# A minibinder interface with the DprA winged helix domain

Target, from a bacterial DprA winged helix domain-containing protein: MRLPNKVTSYSNSVIARFPDILEALTQRDMSPKELFELTTSAKKDMGDFLSALDCLFALGKIEIIEEGRVLRYVDRNSK

Starting minibinder, 75 residues: SEEEDKALQRELERQFDETAKKLRAELAKGGPNRLIVDWLFFRLSLVLLFIRAYAPPAAYQKRLKIHKEIAPKVN

Computed backbone of the complex, before any changes:
Amino acid sequence: MRLPNKVTSYSNSVIARFPDILEALTQRDMSPKELFELTTSAKKDMGDFLSALDCLFALGKIEIIEEGRVLRYVDRNSK
Amino acid sequence: SEEEDKALQRELERQFDETAKKLRAELAKGGPNRLIVDWLFFRLSLVLLFIRAYAPPAAYQKRLKIHKEIAPKVN
Repeated sequence: MRLPNKVTSYSNSVIARFPDILEALTQRDMSPKELFELTTSAKKDMGDFLSALDCLFALGKIEIIEEGRVLRYVDRNSK
Repeated sequence: SEEEDKALQRELERQFDETAKKLRAELAKGGPNRLIVDWLFFRLSLVLLFIRAYAPPAAYQKRLKIHKEIAPKVN
């Protein structure tokens, strides 16, 4: 089924960022600025990046640590 | 470019201010939804870090004060 509207296109752009974000964070913890620069080529895409992080947080896949300075991948089997 | 940097700053400030407004509105309800509160506070905190990184110190200090006022109400 096709959804020919901006909401559908916007959602696909957000979800498309998940693999790169998760790959980066599974390698090491890093600041949001560093993650943005590694995974996003244009500053105009900041909104989509923020939305991707919101989604990953809601899914329980990332957390923010060190008083908000660092993002970390949440491994469900990690102790 | 300077134009791209200014646009990024304005977008980050707009995102923070909008998120703070939504978060305060949710907290003012008789029964705030915990998932919504946690999500909005995560976004608020995240945007503040980008404001620290990309915006002038005055814009950061203004929003840091707001964040400090909201944080006790979230927990």

The site is mostly helical. It combines nonpolar target residues (Pro32, Phe36, Met46, Phe49, Leu50, Leu53 and Phe57) with charged ones such as Lys33 and Asp54. Target strands add Ile64 and Leu71, and loops add Lys43, Gly68 and Arg69. The binder lays helix 2 across this surface, with helix 1 reaching one edge.

All structures and binding effects described here are predictions, and none has been measured. Each candidate makes one substitution in the parent, the best design up to that point.

## Around target Leu50, Asp54 and Phe57

As a result of Q15Y in binder helix 1, predicted affinity is essentially neither gained nor lost. Binder Gln15 only grazes target Gly47 and Leu50, whereas the tyrosine rests against Leu50. Binder Trp39 also picks up a hydrogen bond to the backbone of target Asp54. The added contacts bring no clear benefit, so the starting design remains the parent.

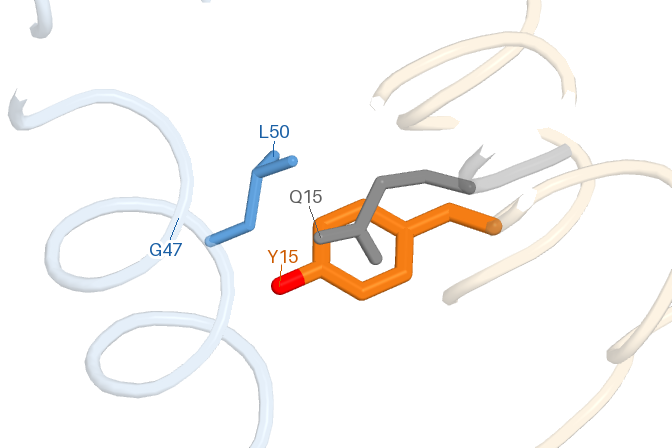
Q15Y beside target Gly47 and Leu50, with the old side chain in gray, the new one in orange and target residues in blue. Only one of the repeated predictions is pictured each time, with dashes for its possible hydrogen bonds; only those that persist from model to model count as bonds in the text.

Relative to the parent, D38L in helix 2 seems to leave modelled complex formation unaffected. Leucine, like aspartate, only brushes target Phe57, so its nonpolar surface probably finds little to cover. Elsewhere, binder Trp39 gains a hydrogen bond to the target Asp54 backbone, and binder Leu49 loses its packing against target Arg69.

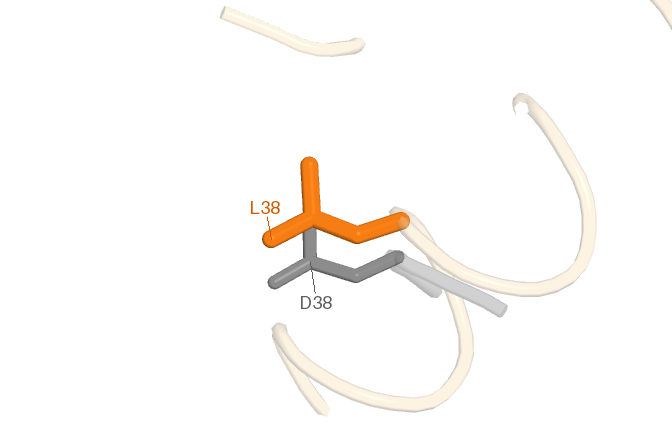
D38L on the binder, with no target residue near enough to be drawn.

Predicted affinity following R43W in helix 2 turns out far lower. Binder Arg43 lies against target Asp54 and forms a salt bridge with it. Tryptophan is bulky and uncharged, so loss of that pairing is a likely cause. The candidate cannot be placed reliably on the target, which leaves its own contacts unknown.

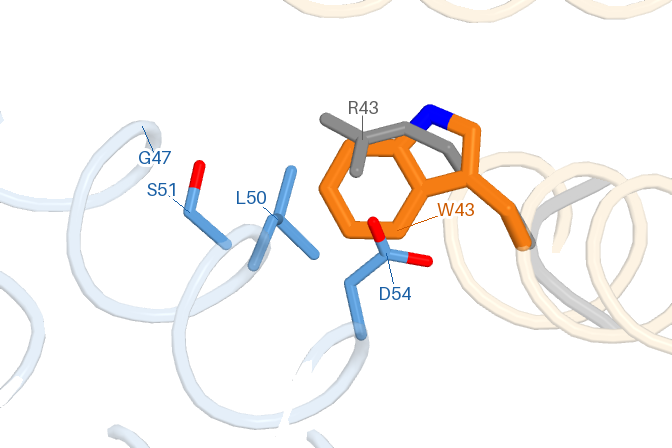
R43W with target Gly47, Leu50, Ser51 and Asp54.

## Helix 2 near target Arg69 and Pro32

R52A brings no appreciable gain or loss of computed affinity. Binder Arg52 has only glancing contact with target Arg69, and alanine has no persistent target contact. In this parent, the long side chain appears dispensable.

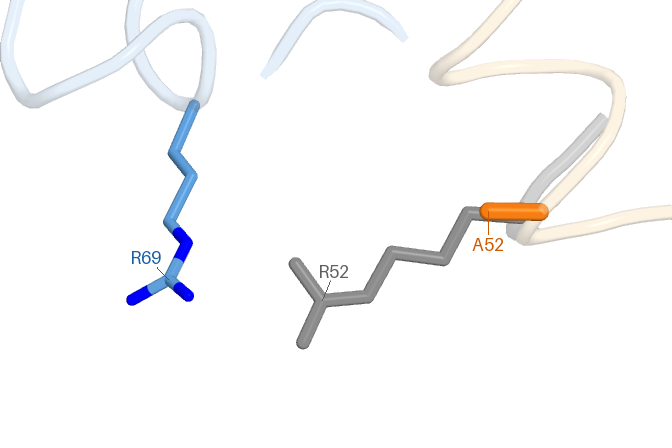
R52A with target Arg69.

Relative to the parent, L46V is predicted to favor complex formation. Binder Leu46 sits in the middle of the interface against target Pro32, Leu50 and Leu53, and valine keeps only the Pro32 contact. The contacts alone do not explain the gain, though a shorter nonpolar side chain may let helix 2 settle more comfortably. This candidate becomes the parent.

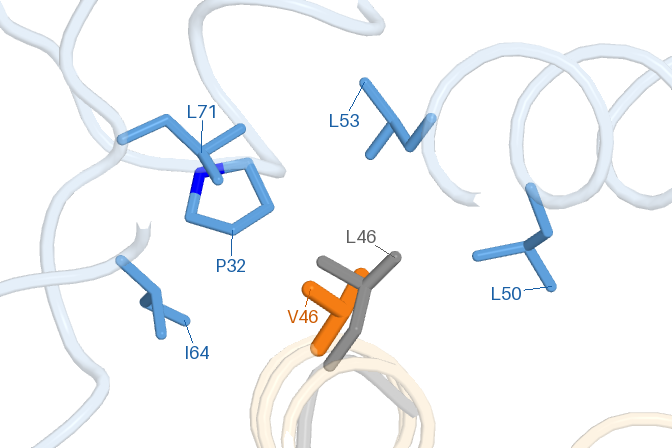
L46V among target Pro32, Leu50, Leu53, Ile64 and Leu71.

## Helix 1 and the target loops

Modelled affinity following L8H turns out lower. Binder Leu8, in helix 1, nestles against target Lys43 and Met46, while the histidine candidate yields no dependable binding arrangement. A polar ring is plausibly a poorer partner for methionine and the hydrocarbon stem of lysine.

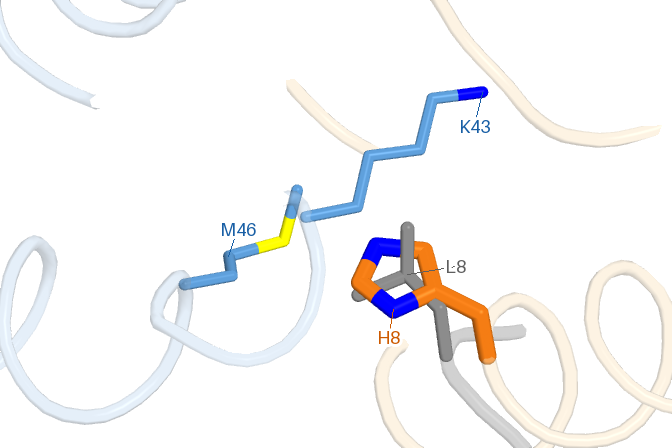
L8H with target Lys43 and Met46.

As a result of R52M in helix 2, predicted affinity drops. In this parent, binder Arg52 lies near target Arg69, another positive charge, and methionine makes no lasting target contact. Removing a possible repulsion would ordinarily help, so the contacts do not account for this result.

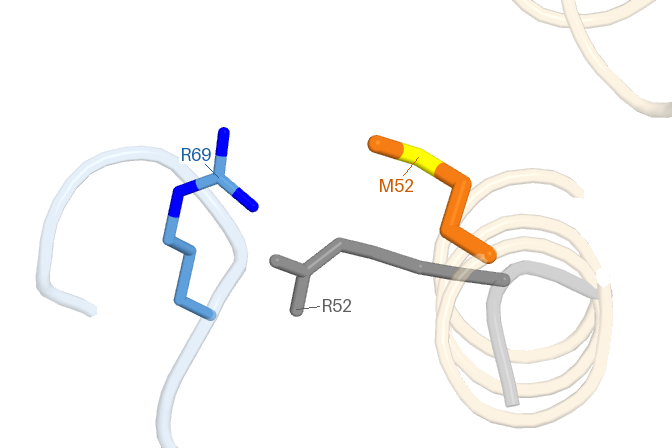
R52M with target Arg69.

R52L seems to disfavor modelled complex formation relative to the parent. Leucine also removes the charge near target Arg69 without finding a partner. Larger nonpolar groups may be poorly suited to this peripheral position. Alanine was tolerated, but in a different parent, so the comparison is imperfect.

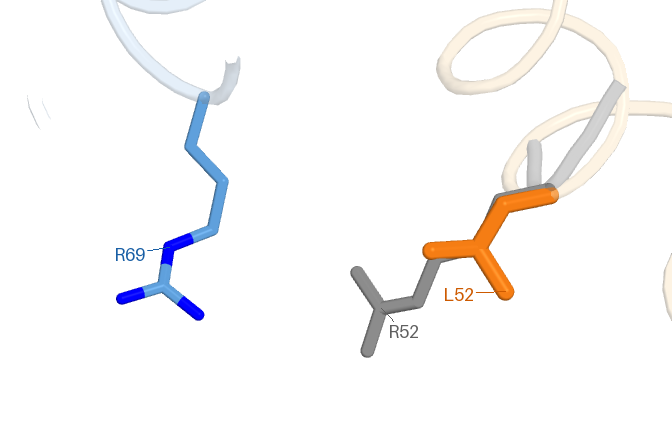
R52L with target Arg69.

Computed affinity following K22Y is about unchanged. Neither lysine nor tyrosine at this helix 1 position keeps in touch with the target, which probably explains why exchanging a charge for a ring matters little.

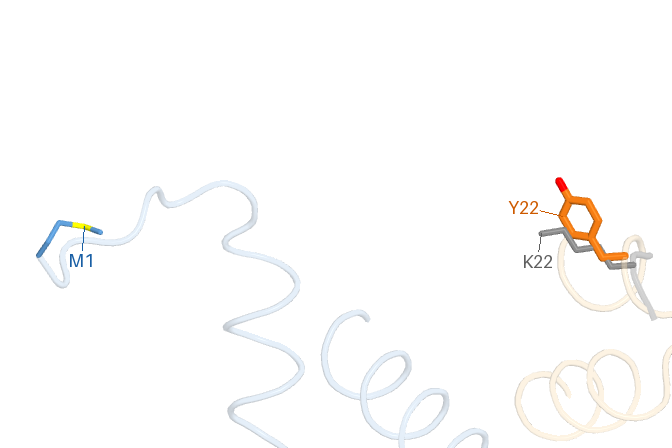
K22Y with target Met1.

With L49K in helix 2, predicted affinity is lost relative to the parent. Binder Leu49 touches target Pro32 and Arg69, but lysine retains only Arg69. Binder Arg43 also stops packing against target Asp54, and binder Arg52 is no longer close to target Arg69. The cost may come from giving up nonpolar contact with the proline while placing a positive charge beside an arginine.

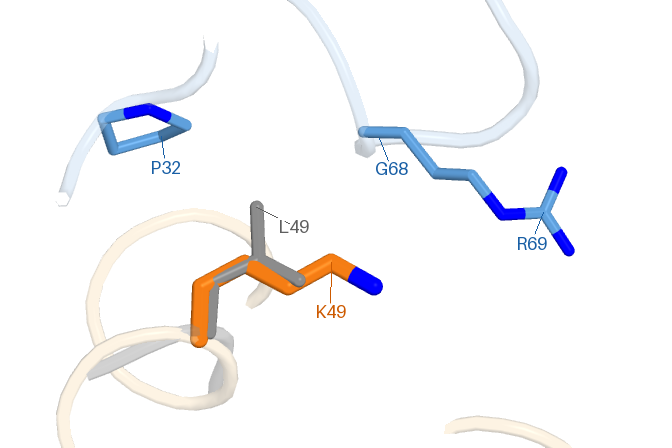
L49K with target Pro32, Gly68 and Arg69.

S45V in helix 2 appears to leave computed complex formation much as it was. Binder Ser45 skims target Ile64 and Gly68, and the larger valine makes firmer contact with Gly68. Meanwhile, binder Arg43 loses its packing against target Asp54. The two changes may offset each other, or both may be minor.

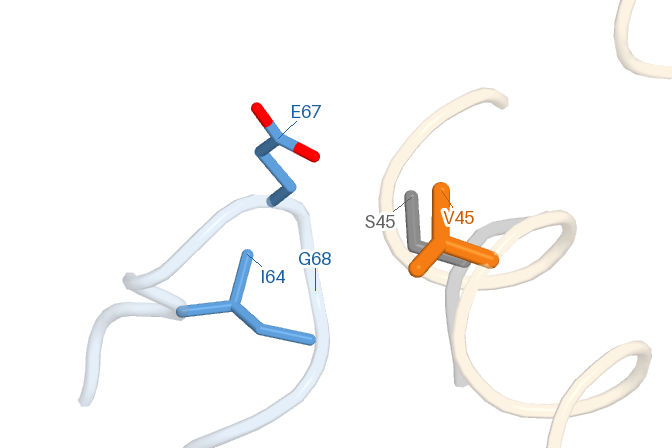
S45V with target Ile64, Glu67 and Gly68.

## Along the target surface from Lys43 to Phe57

Predicted affinity following Q15E stays about the same. Binder Gln15 has marginal contact with target Leu50, and glutamate has none that persists. Together with the tyrosine candidate, this suggests that the interface depends little on this helix 1 position.

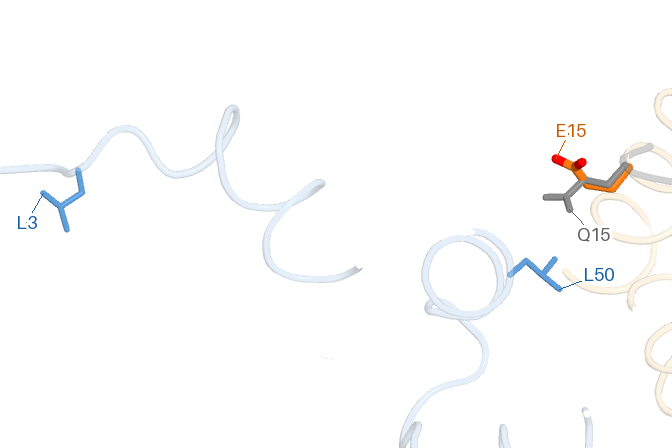
Q15E with target Leu3 and Leu50.

As a result of R43Y, modelled affinity falls sharply. Tyrosine can form hydrogen bonds but cannot reproduce the salt bridge from binder Arg43 to target Asp54, and no trustworthy model of the complex emerges. Both aromatic replacements fare badly, which points to a need for positive charge, flexible reach or both.

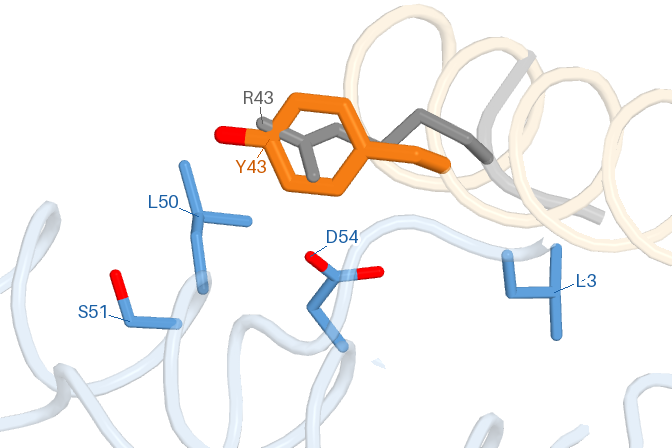
R43Y with target Leu3, Leu50, Ser51 and Asp54.

Relative to the parent, L8V is expected to disfavor complex formation. Valine keeps the contact of binder Leu8 with target Lys43 but loses the one with Met46. Read alongside L8H, this suggests that the position needs both nonpolar character and enough length to reach the methionine.

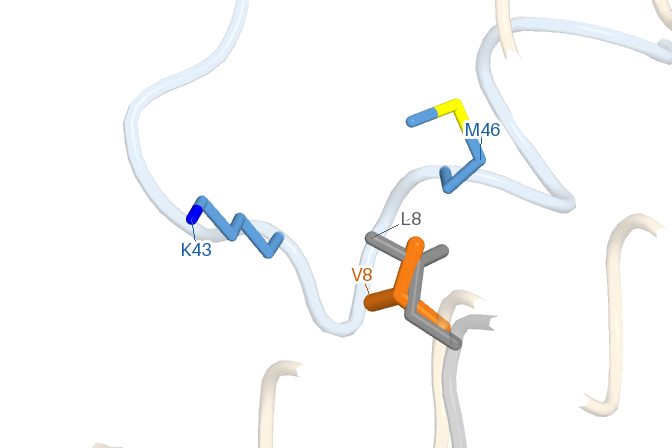
L8V with target Lys43 and Met46.

Predicted affinity following W39T in helix 2 turns out much higher. Binder Trp39 lies against target Asp54 and Phe57. Threonine keeps only Phe57, and binder Phe42 now reaches target Asp54. Removing the large indole may relieve crowding around the aspartate and let neighboring side chains fit better. This candidate becomes the parent, carrying both L46V and W39T.

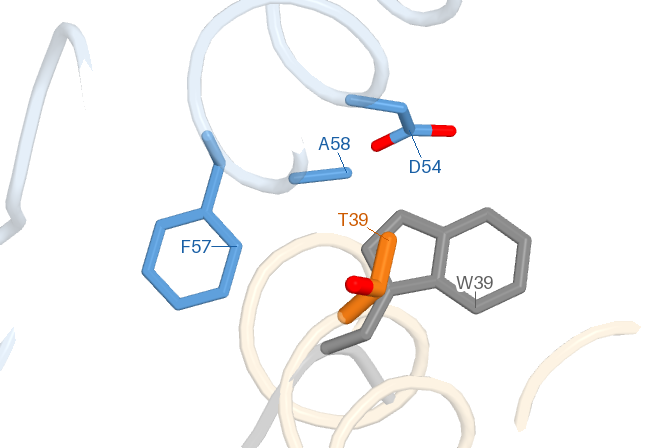
W39T with target Asp54, Phe57 and Ala58.

## The flanks at target Pro32 and Phe57

With L49F, computed affinity shows no clear gain or loss. Phenylalanine preserves the contacts of binder Leu49 with target Pro32 and Arg69 and adds target Ser31 and Lys33. Given the lysine result, nonpolar cover for Pro32 seems to matter more than the extent of contact. The parent keeps leucine.

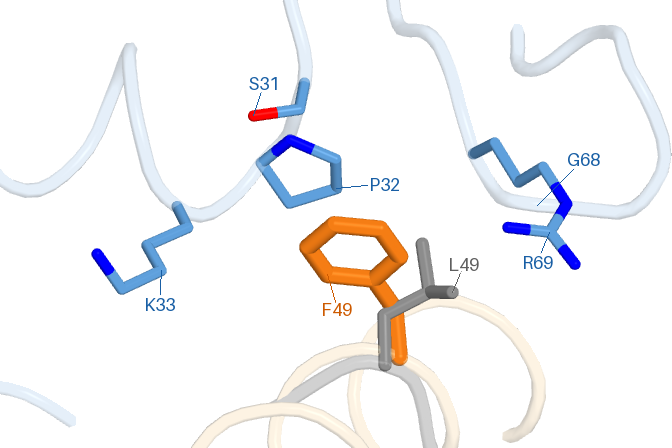
L49F with target Ser31, Pro32, Lys33, Gly68 and Arg69.

Relative to the parent, D38N seems to leave predicted complex formation unaffected. Binder Asp38 now rests on target Phe57, and the similarly shaped asparagine does too. Leucine was also tolerated in the starting design, so the negative charge here appears unimportant.

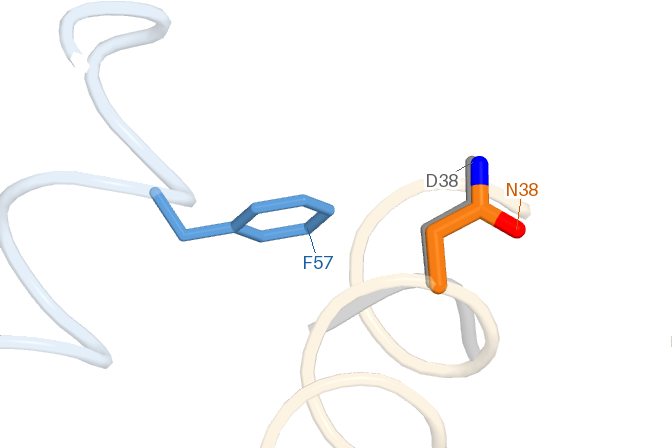
D38N with target Phe57.

## The whole interface

The best design overall carries L46V and W39T and is predicted to bind far better than the start.

Its sequence: SEEEDKALQRELERQFDETAKKLRAELAKGGPNRLIVDTLFFRLSVVLLFIRAYAPPAAYQKRLKIHKEIAPKVN

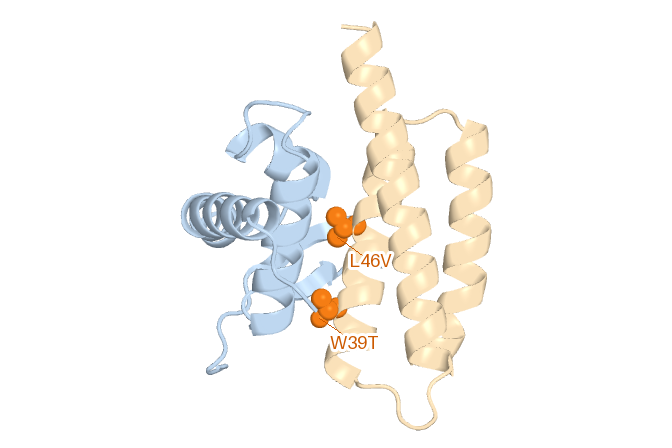
The final complex, with the target in pale blue, the binder in pale orange and the side chains changed by L46V and W39T as orange spheres.

The predictions favor a largely nonpolar face on binder helix 2, together with arginine at position 43. In the final model, Arg43 forms a salt bridge with target Asp54, donates a hydrogen bond to target Ser51 and lies along target Leu50. Binder Phe42 covers target Leu53, Asp54, Phe57, Ile64 and Leu71, while binder Phe50 sits among target Pro32, Lys33, Phe36, Met46, Phe49 and Leu50. On helix 1, binder Asp5 pairs with target Lys43. Phe42, Phe50 and Asp5 were never varied, so their importance is inferred from contacts alone.

Around these anchors, the models prefer compact side chains at binder positions 39 and 46, with threonine ahead of tryptophan and valine ahead of leucine. They also favor leucine at binder position 8 to reach target Met46, and leucine or phenylalanine at position 49 to cover target Pro32. Binder positions 15, 22, 38 and 45 accept the substitutions tried without clear benefit. The predictions argue against aromatic residues at binder position 43, histidine or valine at 8, lysine at 49, and methionine or leucine at 52. On this target, added contact is no guarantee of better predicted binding, and side chains sized to the available space appear to do best.